User: What surface of the target does this antibody Fv cover? The target is an N-acetylglutamate synthase from Bacteroidota, possibly just one domain.

Target sequence: MEPEINYHNKQFRVVFNSSAGEVDAGLVFTYRQNRHILTCSYAGGTILQGFILGKIDPANGNLDFVYQQINSAGVLSSGTCHSVPKVLPSGKLQLYESWKWTFGRSGKGTSILEEI

Starting Fv: VH: DVQLQESGPSLVKPSQTLSLTCSVTGDLDTFSGLSWIRKFPGNRLEYMGFVDEADEDYYNPSLKSRISITRDTSKNQYYLDLNSVTTEDTATYYCANLTLDYWGQGTLVTVSA VL: DIVLTQSPATLSVTPGNSVSLSCRASQSISYYLHWYQQKSHESPRLLIKYATTQESGIPSRFSGSGSGTDFTLSINSVETEDFGMYFCQQSYQMPLTFGGGTKLEIK

Folding the sequences together gives this model.
């Protein structure tokens, strides 16, 4: 069964994050896909290095992933995220995300990413 | 597509609480939260805040403890409460999605004795 | 708060001519700048998002440019339906803020 959505080499920027304060300028997520496995290495803003490992639901393209990162203050943190894709009229993707910290920080929230 | 409709009183007396409702219909799978914005006489727009599907909220510091934005998921309705209003709160109030892509038609609220 | 300064405040133009509207930010906002049109008795309509990306359904005569602190909305060959208010808005930092607007009116 092939995924309806192809994530490989697609780049995303944050267009909304419910964590009050600021959108992380300069942070771009370049997704890699191998079959149903999603990976991404990211850096930007206050994030020195981050990594996503997840799975792609072949029926609808939903993502479920864990992420881990270290920031400029040396704080190590991780969380989980559920991501739902929407295909825009342009053919580009928006990703509607519900995330939750599991280590190093606390809280939950939502974000919206948009394909560049 | 998502449709947004503001409702509530058009006239509120000073010192009272302004209470508005935004009703959300349409494709809710992509709707993740709601913002309130107001436009004063003279065309100045002010972002008031949001509440999202995880019940995270944000309030513009200019409104401090006077503002509350809440929701009722069973009704797909979002609420704005603004306490202790004065005539300076007279404005057209809009609801919009989190990224301000689509807006309701707006409702004029006049604060007058 | 990030201040957006729009100029000119009013722009008079004969239909068929082209115009440019300016928005300047008080600090760099990268490409997190959006343009709206608002006609009398209507809600704001998103035209351009992220400085240069045209929203679906918007006529091609509207285009955006710039990054950092200086942004421009261009309207090529203004039509009579284009008259109204234009606002820029930043999404770089909360609270979201708007410019003071440019009124586009018939000359």
């Amino acid at each position: 069964m092939e995924p309806e959505i192809n994530y490989h080499n697609k780049q995303f920027r944050v267009v909304f994050n419910s964590s009050a304060g600021e959108v992380d300028a300069g942070l771009v997520f370049t997704y890699r896909q191998n079959r149903h496995i999603l990976t991404c290495s990211y850096a930007g803003g206050t994030i020195l290095q981050g990594f996503i490992l997840g799975k792609i639901d072949p029926a609808n393209g939903n993502l479920d992933f864990v992420y881990q990162q270290i920031n400029s203050a040396g704080v190590l943190s991780s969380g989980t995220c559920h991501s739902v894709p929407k295909v825009l009229p342009s053919g580009k993707l928006q990703l509607y995300e519900s995330w939750k910290w599991t280590f190093g920080r606390s809280g939950k929230g939502t974000s919206i990413l948009e394909e560049i | 597509d998502v449709q947004l409709q503001e409702s509530g009183p058009s006239l509120v007396k000073p010192s009272q609480t302004l209470s508005l409702t935004c009703s959300v219909t349409g494709d809710l799978d992509t709707f993740s939260g709601l913002s309130w914005i107001r436009k004063f006489p003279g065309n100045r727009l002010e972002y008031m805040g949001f509440v999202d599907e995880a019940d995270e909220d944000y309030y513009n510091p200019s409104l401090k403890s006077r503002i509350s934005i809440t929701r009722d998921t069973s009704k797909n309705q979002y609420y704005l409460d603004l306490n202790s209003v004065t005539t300076e709160d007279t404005a057209t109030y809009y609801c919009a999605n989190l990224t301000l892509d689509y807006w309701g038609q707006g409702t004029l609220v006049t604060v007058s004795a | 708060d990030i201040v957006l300064t729009q100029s000119p405040a009013t722009l008079s133009v004969t239909p068929g001519n082209s115009v440019s509207l300016s928005c300047r930010a008080s600090q760099s906002i990268s490409y997190y700048l959006h343009w709206y049109q608002q006609k009398s008795h209507e809600s704001p309509r998103l035209l351009i998002k992220y400085a240069t990306t045209q929203e679906s359904g918007i006529p091609s005569r509207f285009s955006g440019s710039g990054s950092g602190t200086d942004f421009t909305l261009s309207i090529n060959s203004v039509e009579t339906e284009d008259f109204g208010m234009y606002f820029c808005q930043q999404s770089y930092q909360m609270p979201l803020t708007f410019g003071g607007g440019t009124k586009l009116e018939i000359k």

Model: It covers a face of strands, including target R13, V15, F16, Y96, T110 and E114, and the adjoining loop from S18 to A25. Binder residues are labelled HC for the heavy chain or LC for the light chain, and numbering is sequential along each. All structures and binding effects here are predictions, so experiments could show something different.

User: What does HC T99I do?

Model: This CDR-H3 threonine rests against target V15. The predicted effect is positive, and the variant becomes the current lead. Isoleucine keeps that contact, probably suiting the nonpolar valine better than a side chain with a hydroxyl. Elsewhere, HC A54 reaches target K108 and LC S56 meets target P89.

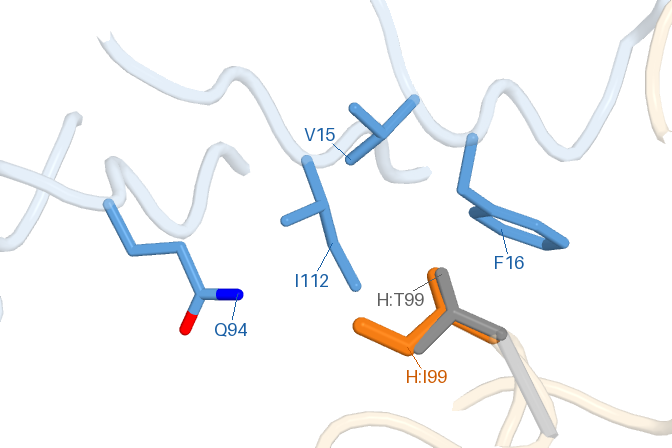
HC T99I is shown near target V15, F16 and I112, with the old side chain gray, the new one orange and target residues blue. These views use one predicted model apiece and draw its polar contacts as dashes; the text goes by what most predictions agree on, which may be fewer bonds.

User: And HC E56V?

Model: In the current lead, this CDR-H2 glutamate lies against target K108. The variant is a better predicted binder and is carried forward. Valine sits on target S18, while LC Y92 and LC M94 gain backbone hydrogen bonds to target V23 and G21, respectively. A compact, uncharged residue may let that target loop settle against both chains.

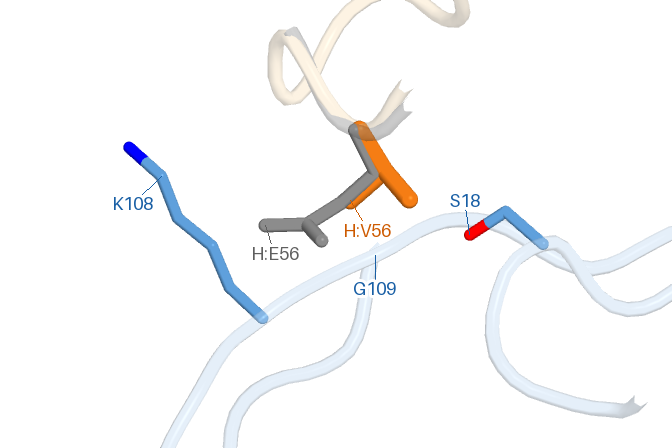
HC E56V is shown with target S18, K108 and G109.

User: How does HC L98T fare?

Model: The leucine, in CDR-H3, leans on target F16. Threonine gives a poorer predicted binder, so leucine stays. The F16 contact survives, but a smaller, more polar side chain probably covers the ring less well. LC Y32 also loses a hydrogen bond to the target V14 backbone.

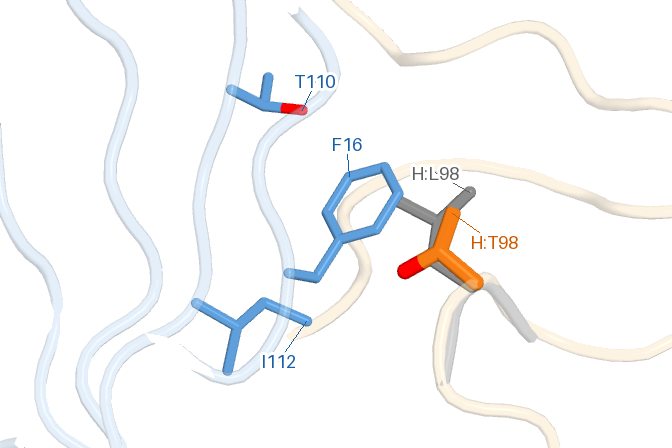
HC L98T is shown beside target F16, T110 and I112.

User: What about HC A54W?

Model: This CDR-H2 alanine sits against target K108 and G109. The predicted effect is strongly negative, and the substitution is dropped. Tryptophan lies across target Y96, E97, S98 and T110 instead. HC T30 loses target K86 and Y96, and HC D52 loses its hydrogen bond to target S18, suggesting that the bulky ring displaces the binder.

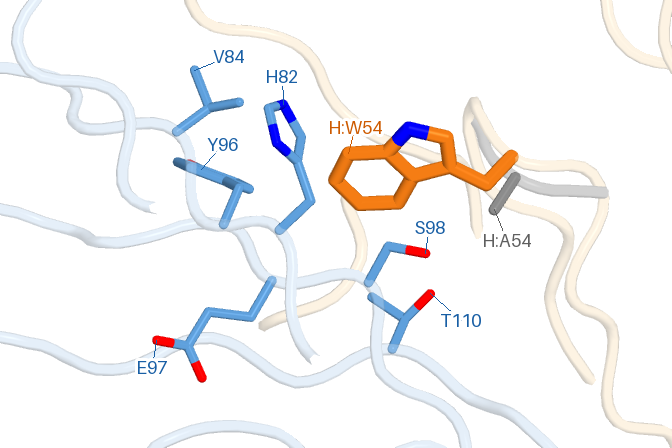
HC A54W is shown near target Y96, E97, S98 and T110, with the old binder overlaid on the new pose.

User: What happens with HC V56I and LC Y92W together?

Model: HC V56 touches target S18, while LC Y92 in CDR-L3 hydrogen-bonds to target E22 and, backbone to backbone, to V23. The pair makes a poorer predicted binder and is not kept. Isoleucine still meets S18, but tryptophan trades those bonds for contact with target A25, and HC D52 loses its bond to the target T110 backbone. The lost bonds may explain the result, though neither substitution is tested alone.

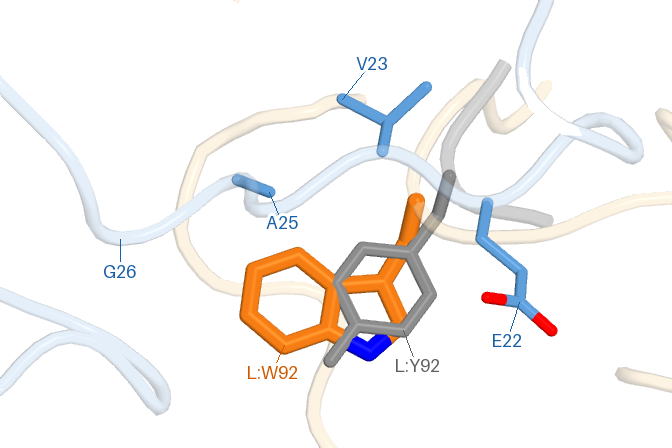
LC Y92W is shown with target E22, V23 and A25.

User: What does LC M94R do?

Model: This CDR-L3 methionine shares a backbone hydrogen bond with target G21. Here the predicted effect is positive, and arginine joins the current lead. It lies against G21 and hydrogen-bonds to the target N17 backbone. Its long side chain, rich in hydrogen-bond donors, plausibly suits the exposed carbonyls around this loop.

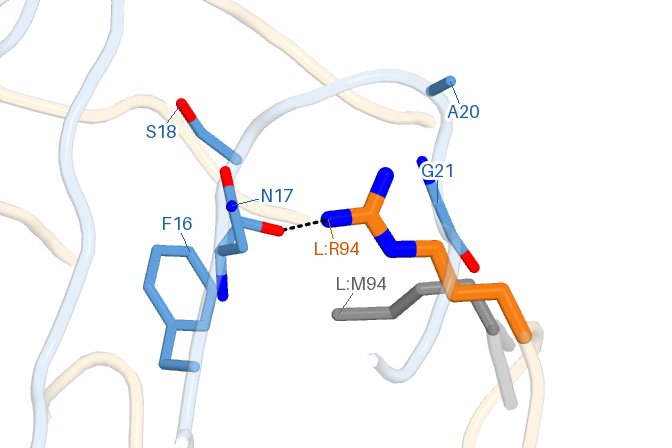
LC M94R is shown near target N17, S18, A20 and G21.

User: And HC E53N?

Model: The CDR-H2 glutamate hydrogen-bonds to target S98 and rests on T110. Predicted binding is about the same, so the current lead stands. Asparagine loses the bond and only grazes T110, which suggests that those contacts contribute little overall.

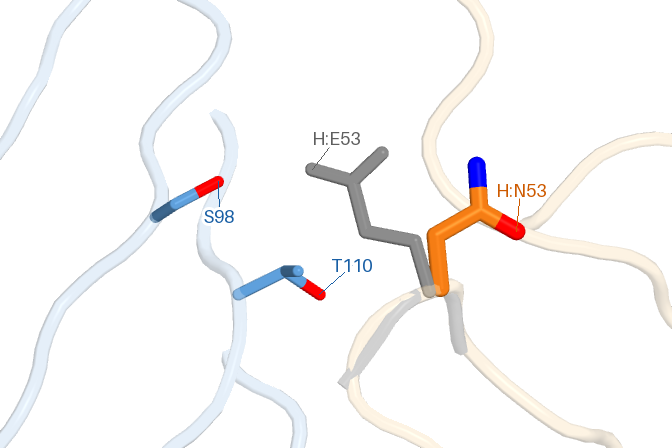
HC E53N is shown beside target S98 and T110.

User: How about HC D29R?

Model: This CDR-H1 aspartate has no consistent contact with the target. The predicted effect is neutral, and the variant is not adopted. Arginine just brushes target V84. HC S32 gains contact with target T110 and HC Y102 bonds to target K86, without evident benefit.

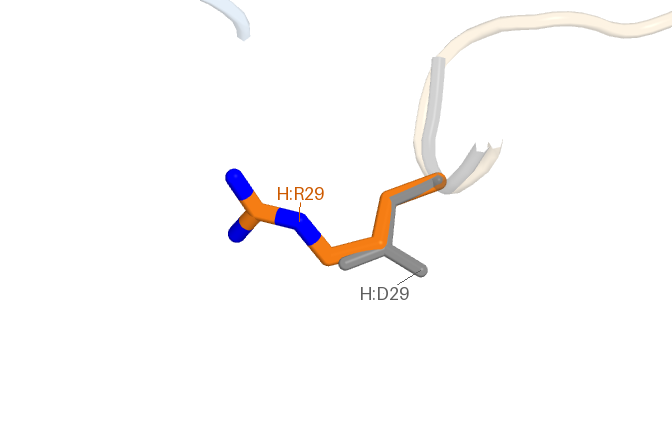
HC D29R is shown with no target residue close enough to draw.

User: What does HC E53S give?

Model: It replaces the same glutamate that contacts target S98 and T110. Predicted binding hardly moves, and glutamate is retained. Like asparagine, serine makes only glancing contact with T110, again implying that the S98 bond is dispensable.

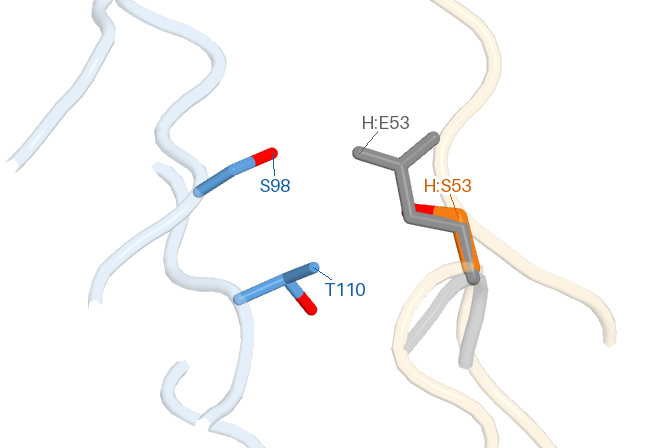
HC E53S is shown with target S98 and T110.

User: What about HC L98K?

Model: This is the leucine on target F16. The variant is a much poorer predicted binder and is set aside. Lysine still touches F16 and adds a hydrogen bond to target T110, while HC D52 no longer nestles against target S18. Burying a charge probably costs more than the new bond returns. Together with the threonine result, this points to a nonpolar site.

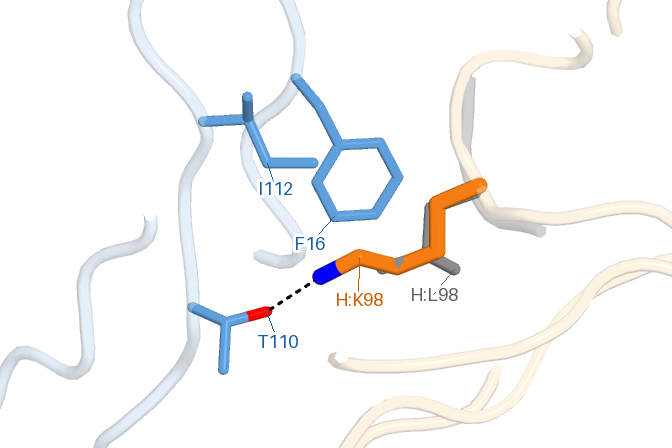
HC L98K is shown near target F16, T110 and I112.

User: And LC T53V?

Model: This CDR-L2 threonine scarcely reaches target R13. Predicted binding is essentially unchanged, so threonine remains. Valine is just as peripheral, and the hydroxyl seems to matter little.

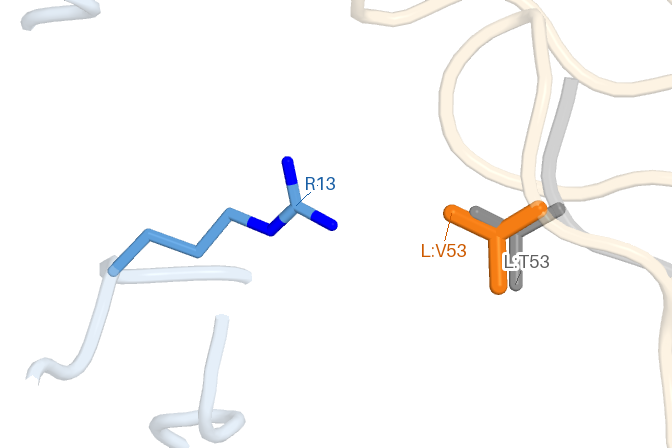
LC T53V is shown beside target R13.

User: What happens when HC D29R is combined with LC Y31D?

Model: HC D29 has no steady partner, and LC Y31 in CDR-L1 lies against target R13. The result is a better predicted binder, and both substitutions enter the current lead. LC D31 forms a salt bridge with R13, and neighbouring LC Y32 now touches and hydrogen-bonds to that arginine too. HC R29 merely skims target V84. Since HC D29R alone is neutral, the new charge pair is the likely source of the gain.

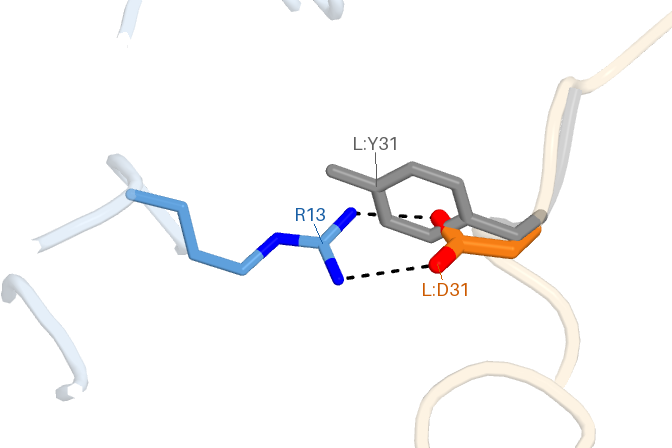
LC Y31D is shown with target R13.

User: How do HC D52N and LC Y92L fare together?

Model: HC D52 in CDR-H2 hydrogen-bonds to target S18 and T110, including the T110 backbone, and LC Y92 bonds to target E22 and V23. The predicted effect is sharply negative, so neither is kept. Asparagine retains only a bond to T110, and leucine makes faint contact with target V23 and A25. Polar networks erode on both chains, so the loss cannot be assigned to either substitution alone.

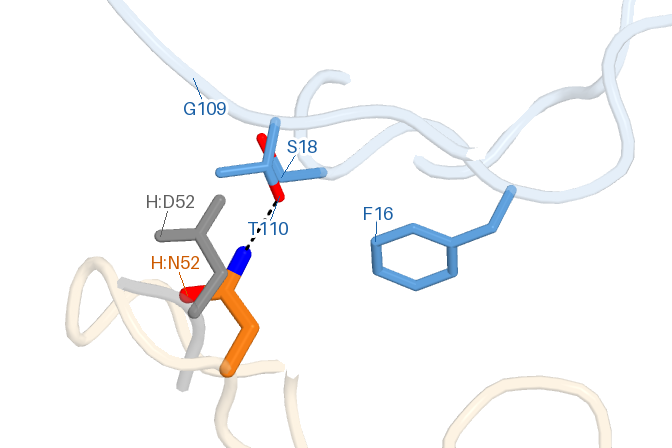
HC D52N is shown near target F16, S18, G109 and T110.

User: What does LC Y50W do?

Model: This CDR-L2 tyrosine covers target R13 and V15. The variant is a comparable predicted binder, leaving the current lead in place. Tryptophan covers the same residues, so either ring seems to serve. LC Y32 exchanges its R13 contacts for a hydrogen bond to the target A25 backbone.

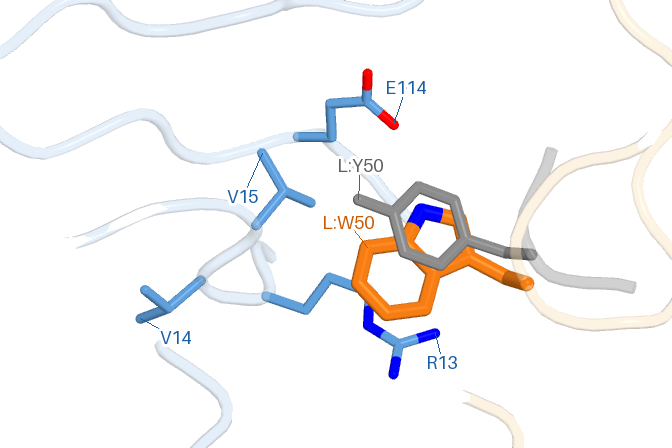
LC Y50W is shown with target R13, V15 and E114.

User: And HC D52P with LC D31Y?

Model: HC D52 bonds to target S18 and T110, and LC D31 pairs with target R13. This is a far poorer predicted binder, and both aspartates stay. Proline simply rests on S18, and tyrosine touches R13 without a salt bridge, while LC Y32 lets go of R13. New bonds from the HC A54 backbone to S18 and T110 apparently do not compensate. Undoing LC Y31D probably accounts for some of the loss, but the proline's share is not isolated.

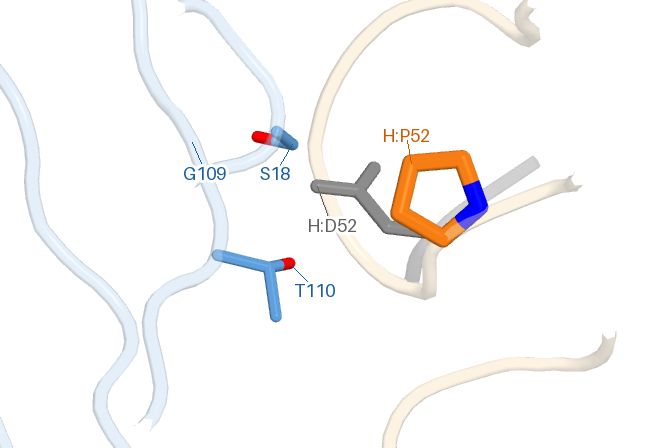
HC D52P is shown beside target S18, G109 and T110.

User: What about LC Y32K?

Model: This CDR-L1 tyrosine hydrogen-bonds to target R13 and lies against R13, V23 and A25. The predicted effect is roughly neutral, and tyrosine is kept. Lysine gives up those contacts and puts a positive charge near R13. That would ordinarily be unfavourable, so the contacts do not explain the result.

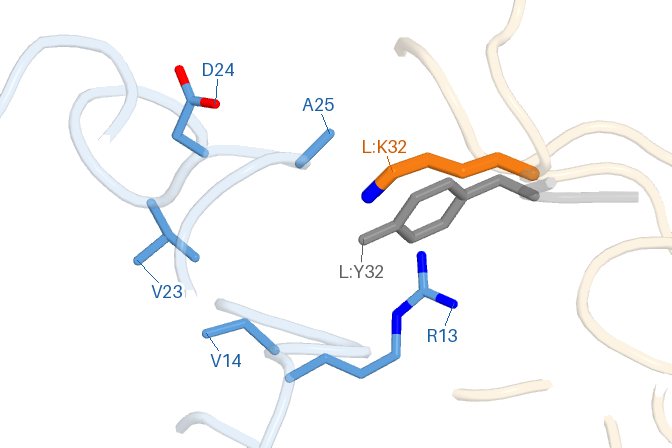
LC Y32K is shown near target R13, V23 and A25.

User: Which design is best overall?

Model: The current lead, carrying HC D29R, HC E56V, HC T99I, LC Y31D and LC M94R. It is a far better predicted binder than the start, and its interface is modelled with confidence.

Final Fv: VH: DVQLQESGPSLVKPSQTLSLTCSVTGDLRTFSGLSWIRKFPGNRLEYMGFVDEADVDYYNPSLKSRISITRDTSKNQYYLDLNSVTTEDTATYYCANLILDYWGQGTLVTVSA VL: DIVLTQSPATLSVTPGNSVSLSCRASQSISDYLHWYQQKSHESPRLLIKYATTQESGIPSRFSGSGSGTDFTLSINSVETEDFGMYFCQQSYQRPLTFGGGTKLEIK

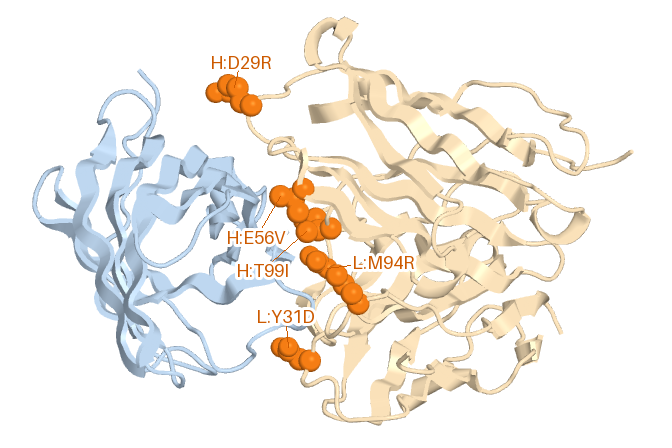
The whole final complex is shown with the target pale blue, the binder pale orange and side chains that differ from the start as orange spheres.

User: So what does this target want from a binder?

Model: The predictions favour nonpolar CDR-H3 residues: leucine at HC 98 against target F16, and isoleucine at HC 99, although its V15 contact is not evident in the final model. In CDR-H2, they favour a small residue at HC 54 beside target G109 and valine at HC 56 on target S18.

The preferred polar partners are aspartate at LC 31 for target R13 and arginine at LC 94 for the backbone of target N17, S18 and A20. HC D52, bonding to target S18 and T110, and LC Y92, bonding to target E22 and V23, also look worth keeping, though that evidence comes from paired substitutions. Either tested aromatic at LC 50 covers target R13 and V15, and HC 29, HC 53, LC 32 and LC 53 tolerate the replacements tried.

The predictions argue against bulk at HC 54, a polar or positively charged residue at HC 98, and changes that strip hydrogen bonds from the target loop.